Client: The target is the bacterial arsenical resistance operon repressor.

Target sequence: MKVSTIPEDVLSLYEQKFKALSDKNRLRIIYELNQRGKVCVCDLTDMLELPQSKLSYHLKMLLDANIILMERIGKWNYYELNDEEIKGLLSEKLCCVFYPSTKT

Starting minibinder sequence: NPKEVSDKKIFRIKVFLNGKQIEQLDDASLFSIENAFRLAELILMEFQVHDGVEWVSYELEKESEGRGSLSAYDKNGKEVMLIEAELIQ

Consultant: Every structure and effect discussed here is predicted, and none rests on a binding measurement.

Client: The first round is Glu46Asn, in the binder's helix. What happens?

Consultant: The predicted effect is strongly positive, so this becomes the template, the design that further mutations build on. Glutamate hydrogen-bonds to the target's Asn77 and Tyr79; asparagine bonds to Ser56 instead and stays against Val41. Binder His50 also gains a hydrogen bond to target Gln52. A shorter, neutral polar group probably fits this site better.

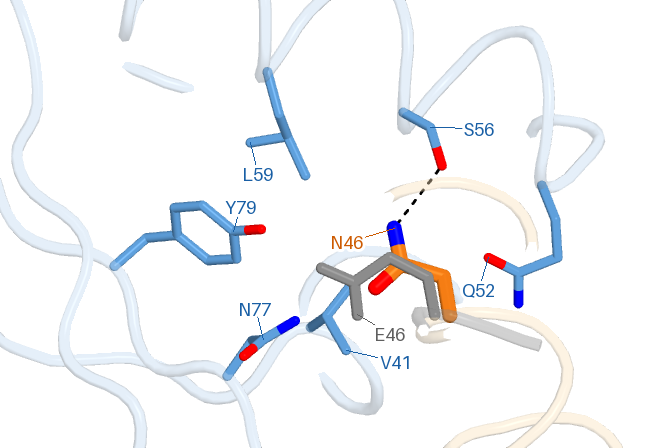
Glu46Asn, with the old side chain gray, the new one orange and target residues blue, including Val41, Ser56, Asn77 and Tyr79. These views use one predicted model apiece and draw its polar contacts as dashes; the text counts only contacts that most of the models share.

Client: What about Ile43Ser, a turn earlier in the helix?

Consultant: A large predicted loss. Isoleucine rests against the target's Ser53 and Ser56, and with serine the binder cannot be placed reliably. Those neighbours are polar, but they seem to need a bulkier partner to lie against.

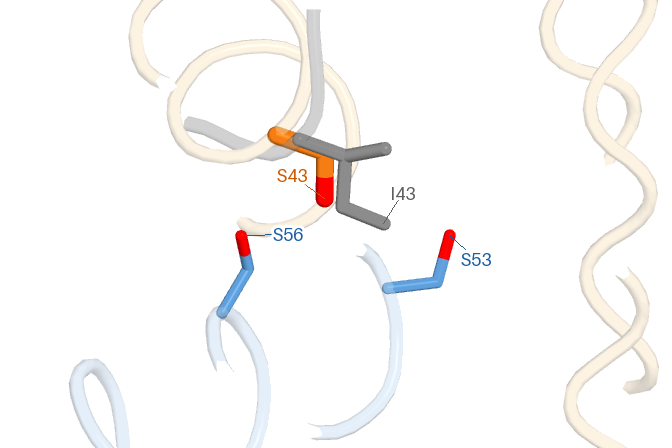
Ile43Ser beside target Ser53 and Ser56.

Client: And Ala28Val, on the third strand?

Consultant: It is expected to hurt badly. Alanine touches target Tyr57, while the valine variant has no dependable docked position. There may be too little room for a branched side chain beside that ring.

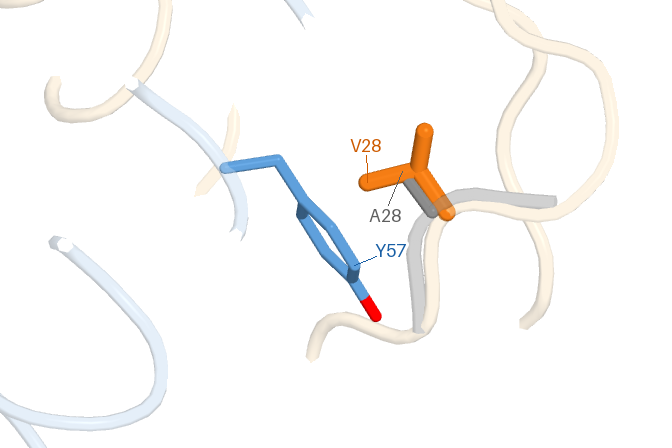
Ala28Val laid onto the template's pose, near target Tyr57.

Client: How does Lys8Arg + Leu25Phe do, in a loop and the second strand?

Consultant: Its predicted effect is strongly negative. Binder Lys8 has no lasting target contact, whereas Leu25 meets the target's Ser53 and Tyr57. The variant's placement is uncertain. Position 25 is the likelier cause, though this round cannot separate the two.

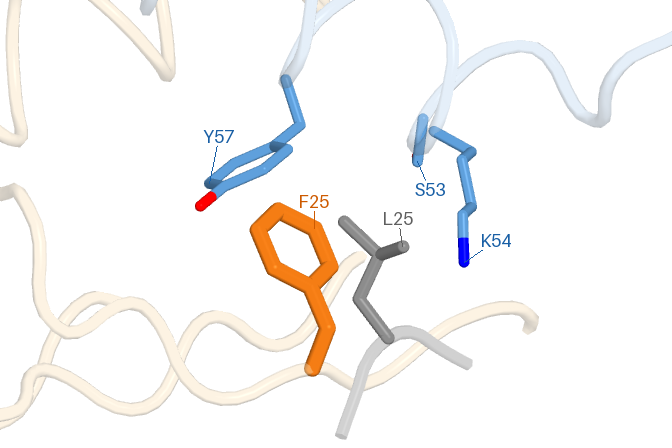
Leu25Phe with target Ser53, Lys54 and Tyr57.

Client: What does Glu23Ser do on the second strand?

Consultant: It brings a heavy predicted loss, with no convincing complex. Glutamate lies against target Pro51 and hydrogen-bonds to the backbone of Gln52 and Ser53, as well as Ser53's side chain. A carboxylate suits the exposed backbone amides at the start of a helix, and serine is probably too short to reach them.

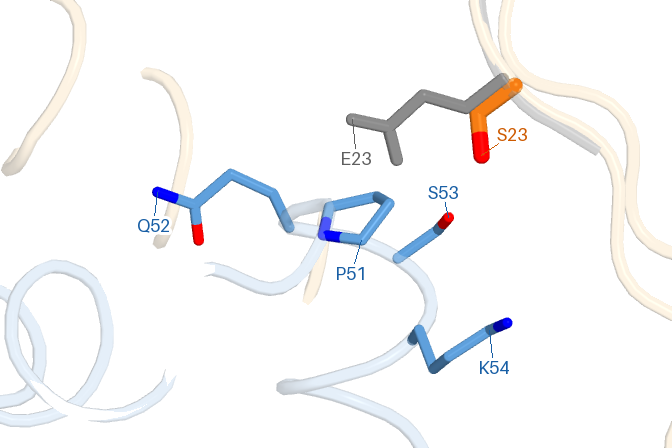
Glu23Ser laid onto the template's pose, near target Pro51, Gln52 and Ser53.

Client: Back in the helix, what about Asn46Ile?

Consultant: That is expected to hurt greatly. Asparagine touches target Val41 and bonds to Ser56. Isoleucine's side chain cannot make that bond, and no clear binding arrangement emerges. Being neutral and shorter than glutamate is apparently insufficient; polarity or shape matters too.

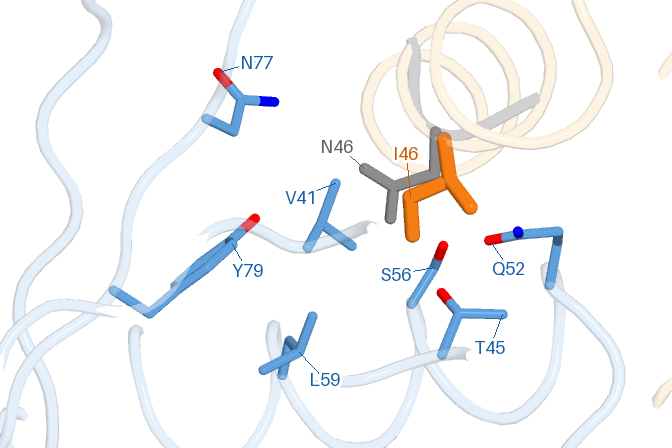
Asn46Ile laid onto the template's pose, amid target Val41, Gln52, Ser56, Asn77 and Tyr79.

Client: And Glu23Phe?

Consultant: The predicted effect is sharply negative, and the docking becomes unreliable. A ring offers bulk but cannot replace glutamate's hydrogen bonds to target Gln52 and Ser53, suggesting that size alone does not serve here.

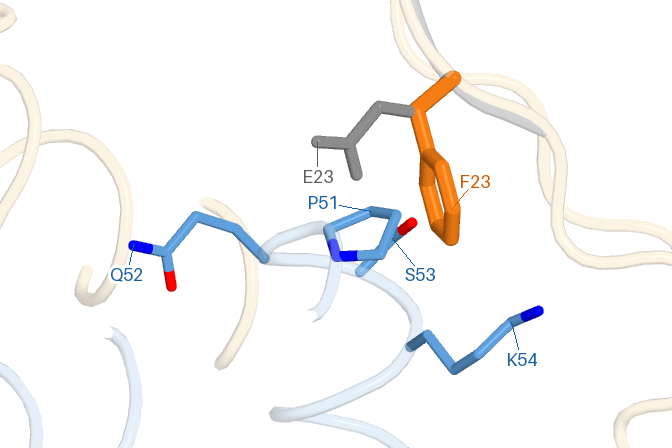
Glu23Phe laid onto the template's pose, by target Pro51, Gln52 and Ser53.

Client: What comes of Met45Glu + Phe47Tyr, both in the helix?

Consultant: A predicted loss, so the template stays. Methionine only grazes the target's Arg72 and Asn77, and glutamate adds a hydrogen bond to Asn77. Either ring at binder position 47 rests on target Gln52. These contacts do not explain the loss, and neither mutation can be singled out.

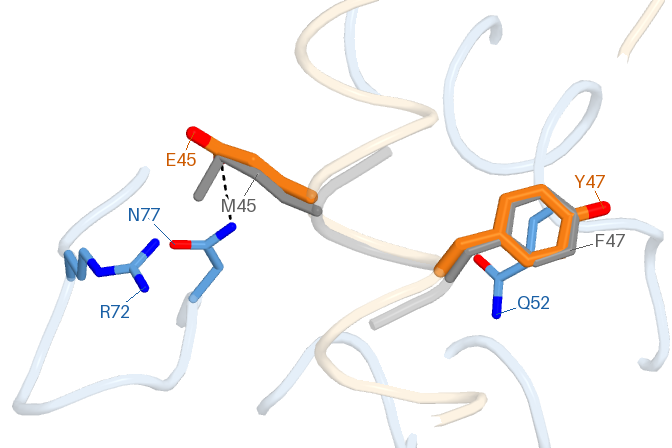
Met45Glu + Phe47Tyr with target Gln52, Arg72 and Asn77.

Client: How about Leu25Phe alone?

Consultant: It is expected to hurt severely, even without Lys8Arg. Leucine fits against target Ser53 and Tyr57, but phenylalanine leaves the binder without a trustworthy position. The larger, rigid ring may crowd that surface.

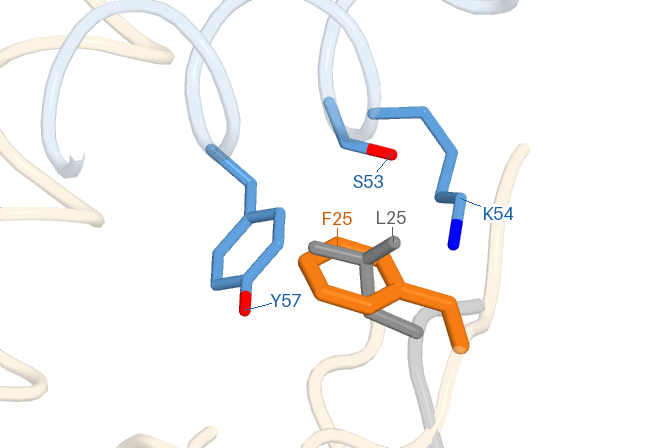
Leu25Phe near target Ser53, Lys54 and Tyr57.

Client: And Ile43Asn?

Consultant: Another large predicted loss. Isoleucine's fit against target Ser53 and Ser56 gives way to an uncertain complex. Since both serine and asparagine fare poorly, this position probably needs nonpolar bulk.

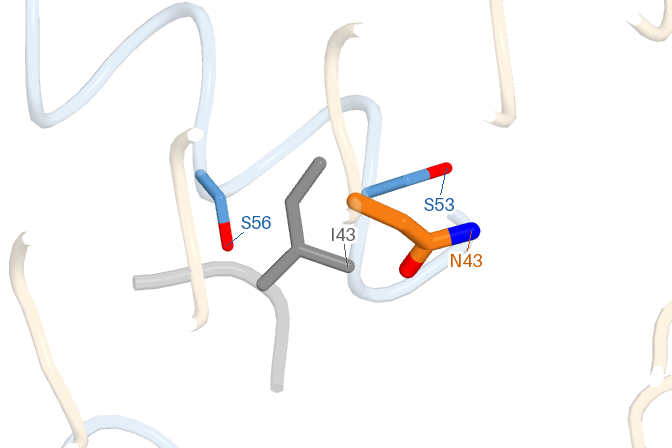
Ile43Asn next to target Ser53 and Ser56.

Client: What about Ser29Asp + Asn35Asp, in the third strand and the helix?

Consultant: The pair is expected to help, and both join the template. Position 29 keeps its backbone hydrogen bond to target Tyr57. Binder Asn35 only brushes the target's Lys60 and Asp64, whereas aspartate forms a salt bridge with Lys60, despite Asp64's like charge nearby. Elsewhere, binder Val5 gains contact with target Glu15 and Gln16, and binder Glu4 nears the similarly charged target Glu8. The salt bridge is a plausible reason, but neither mutation is tried alone.

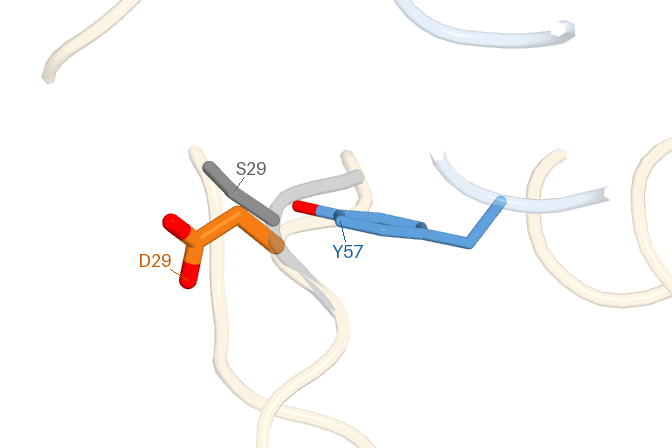
Ser29Asp beside target Tyr57.

Client: What does His50Asn do, toward the helix's end?

Consultant: The predicted effect is neutral, so histidine stays. It touches the target's Cys42, Thr45 and Gln52 and hydrogen-bonds to Asp46 and Gln52. Asparagine bonds to Thr45, Gln52 and the Cys42 backbone. Binder Glu54 gains a salt bridge to target Lys75, while binder Val5 loses its new contacts. These exchanges may cancel out.

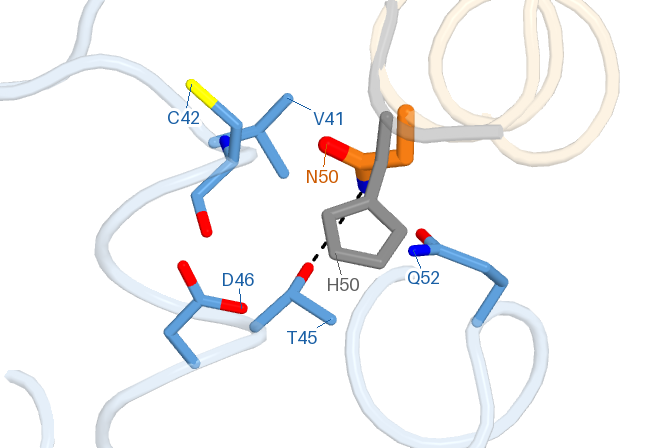
His50Asn with target Cys42, Thr45, Asp46 and Gln52.

Client: And its neighbour, Val49Ser?

Consultant: A predicted gain, carried into the template. Valine lies against the target's Val41, Cys42 and Trp76. Serine keeps the Trp76 contact and hydrogen-bonds to the backbone of Lys75 and Asn77, so a small hydroxyl seems to suit this exposed backbone. The binder's Asn46 also gains a bond to target Tyr79 and its Glu54 a salt bridge to target Lys75, although its His50 lets go of target Gln52.

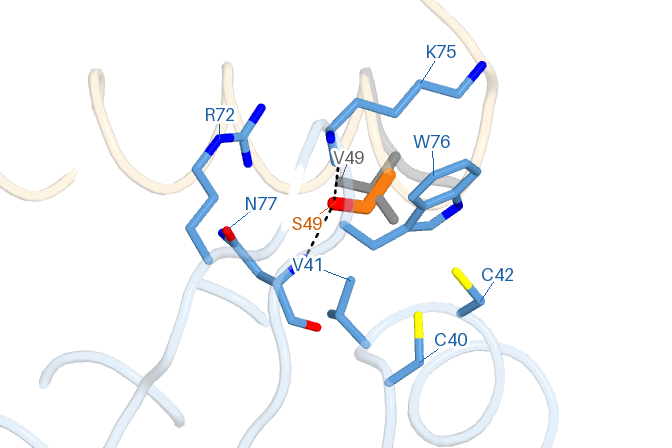
Val49Ser among target Val41, Cys42, Lys75, Trp76 and Asn77.

Client: How does Met45Ser fare?

Consultant: Little change is predicted, and the template keeps methionine. Packing against target Arg72 is traded for hydrogen bonds to Arg72 and Asn77, apparently an even exchange.

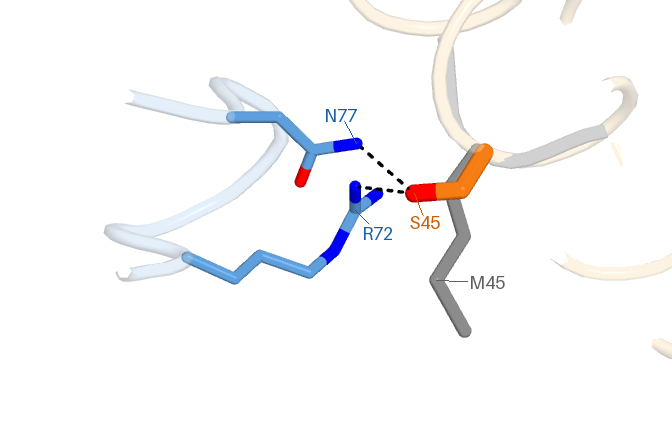
Met45Ser beside target Arg72 and Asn77.

Client: What about Val5Pro + Ile43Met, in the opening loop and the helix?

Consultant: Together they are expected neither to help nor to hurt, and are not kept. Proline, like valine, meets target Glu15, Gln16 and Lys19. Methionine preserves isoleucine's contacts with target Ser53 and Ser56, with some repacking nearby. That fits a need for nonpolar bulk at position 43.

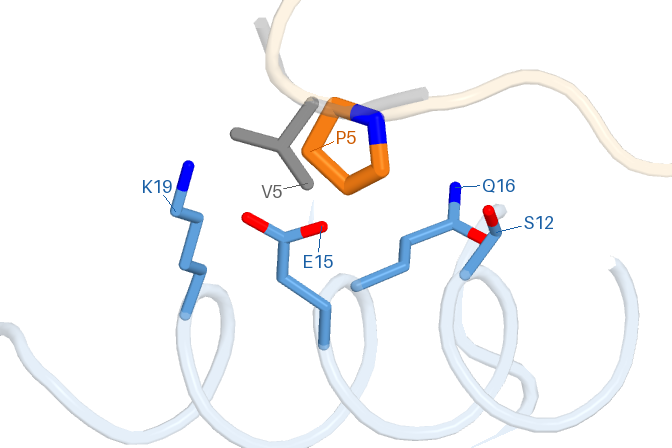
Val5Pro with target Ser12, Glu15, Gln16 and Lys19.

Client: And Glu23Asn + Asp29Met, on the strands?

Consultant: The predicted loss is large, with no reliable placement. Binder Asp29 bonds to target Tyr57 through its backbone, which methionine could also do. Binder Glu23 uses its side chain to hold target Gln52 and Ser53, so shortening and neutralizing it is the likelier, though unproven, cause.

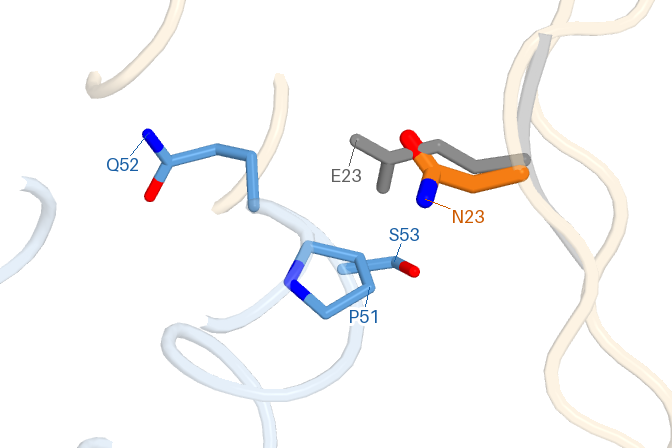
Glu23Asn laid onto the template's pose, near target Pro51, Gln52 and Ser53.

Client: What does Gln48Glu do in the helix?

Consultant: The prediction is about level, so glutamine remains. A hydrogen bond to target Arg72 becomes a salt bridge, and contact with Lys75 persists. Binder Leu30 now reaches target Lys60, but binder Glu54 loses its bridge to Lys75, perhaps offsetting any benefit.

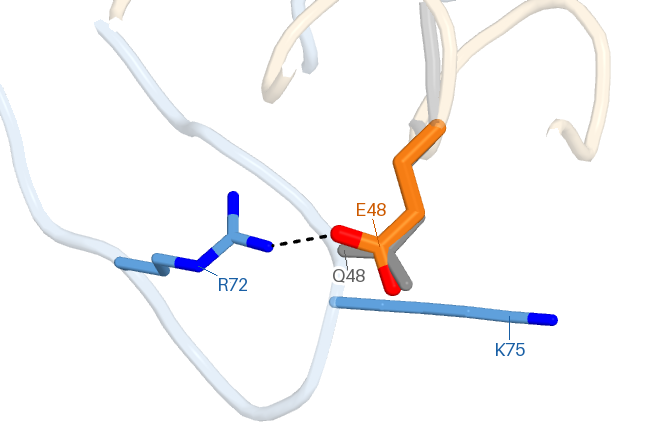
Gln48Glu with target Arg72 and Lys75.

Client: And Lys3Ala, in the opening loop?

Consultant: No real predicted change, and it is not adopted. Lysine only skims target Ser12, and alanine makes no consistent contact. Binder Glu4 loses its bond to Ser12 but also moves away from the like charge of target Glu15, while binder Val5 leaves target Lys19. This loop appears tolerant.

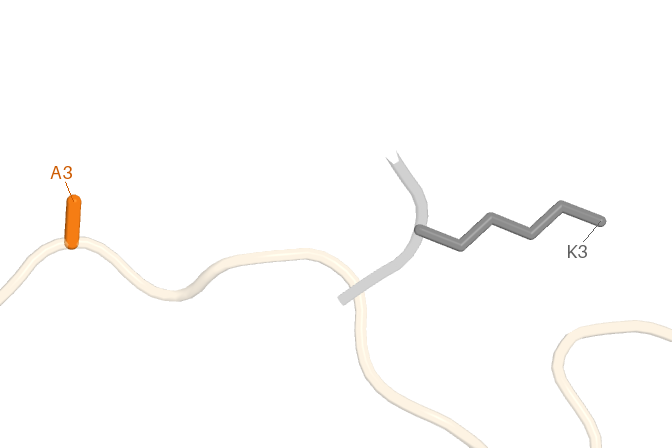
Lys3Ala with the old binder laid onto the new pose and no target residue close enough to draw.

Client: Which design is best overall?

Consultant: The template carrying Ser29Asp + Asn35Asp + Glu46Asn + Val49Ser, a large predicted gain over the start, with a confidently modelled interface.

Its sequence: NPKEVSDKKIFRIKVFLNGKQIEQLDDADLFSIEDAFRLAELILMNFQSHDGVEWVSYELEKESEGRGSLSAYDKNGKEVMLIEAELIQ

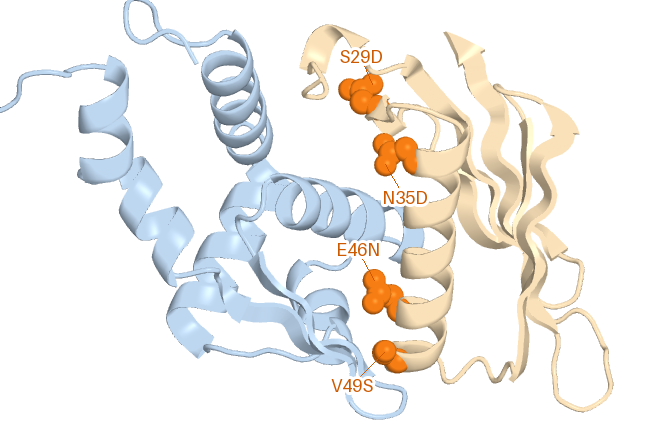
The final complex, with the target pale blue, the binder pale orange and side chains that differ from the start as orange spheres.

Client: What does this target want from a binder?

Consultant: The predictions favor nonpolar packing along the target helix from Gln52 to Lys60, supplied by the binder's Leu25, Ala28, Leu39, Leu42, Ile43 and Phe47. They favor polar groups of the appropriate reach around it: glutamate at 23 to cap that helix, asparagine at 46 for target Ser56, Asn77 and Tyr79, and serine at 49 for the backbone of target Lys75 and Asn77. Aspartate at 35, facing target Lys60, is supported only together with aspartate at 29.

Binder positions 3, 5, 45, 48 and 50 tolerate some change, and a new hydrogen bond or salt bridge need not bring a predicted gain. The predictions argue against replacing Glu23, enlarging 25 or 28, putting a small polar residue at 43, using glutamate or isoleucine at 46, or combining Met45Glu + Phe47Tyr.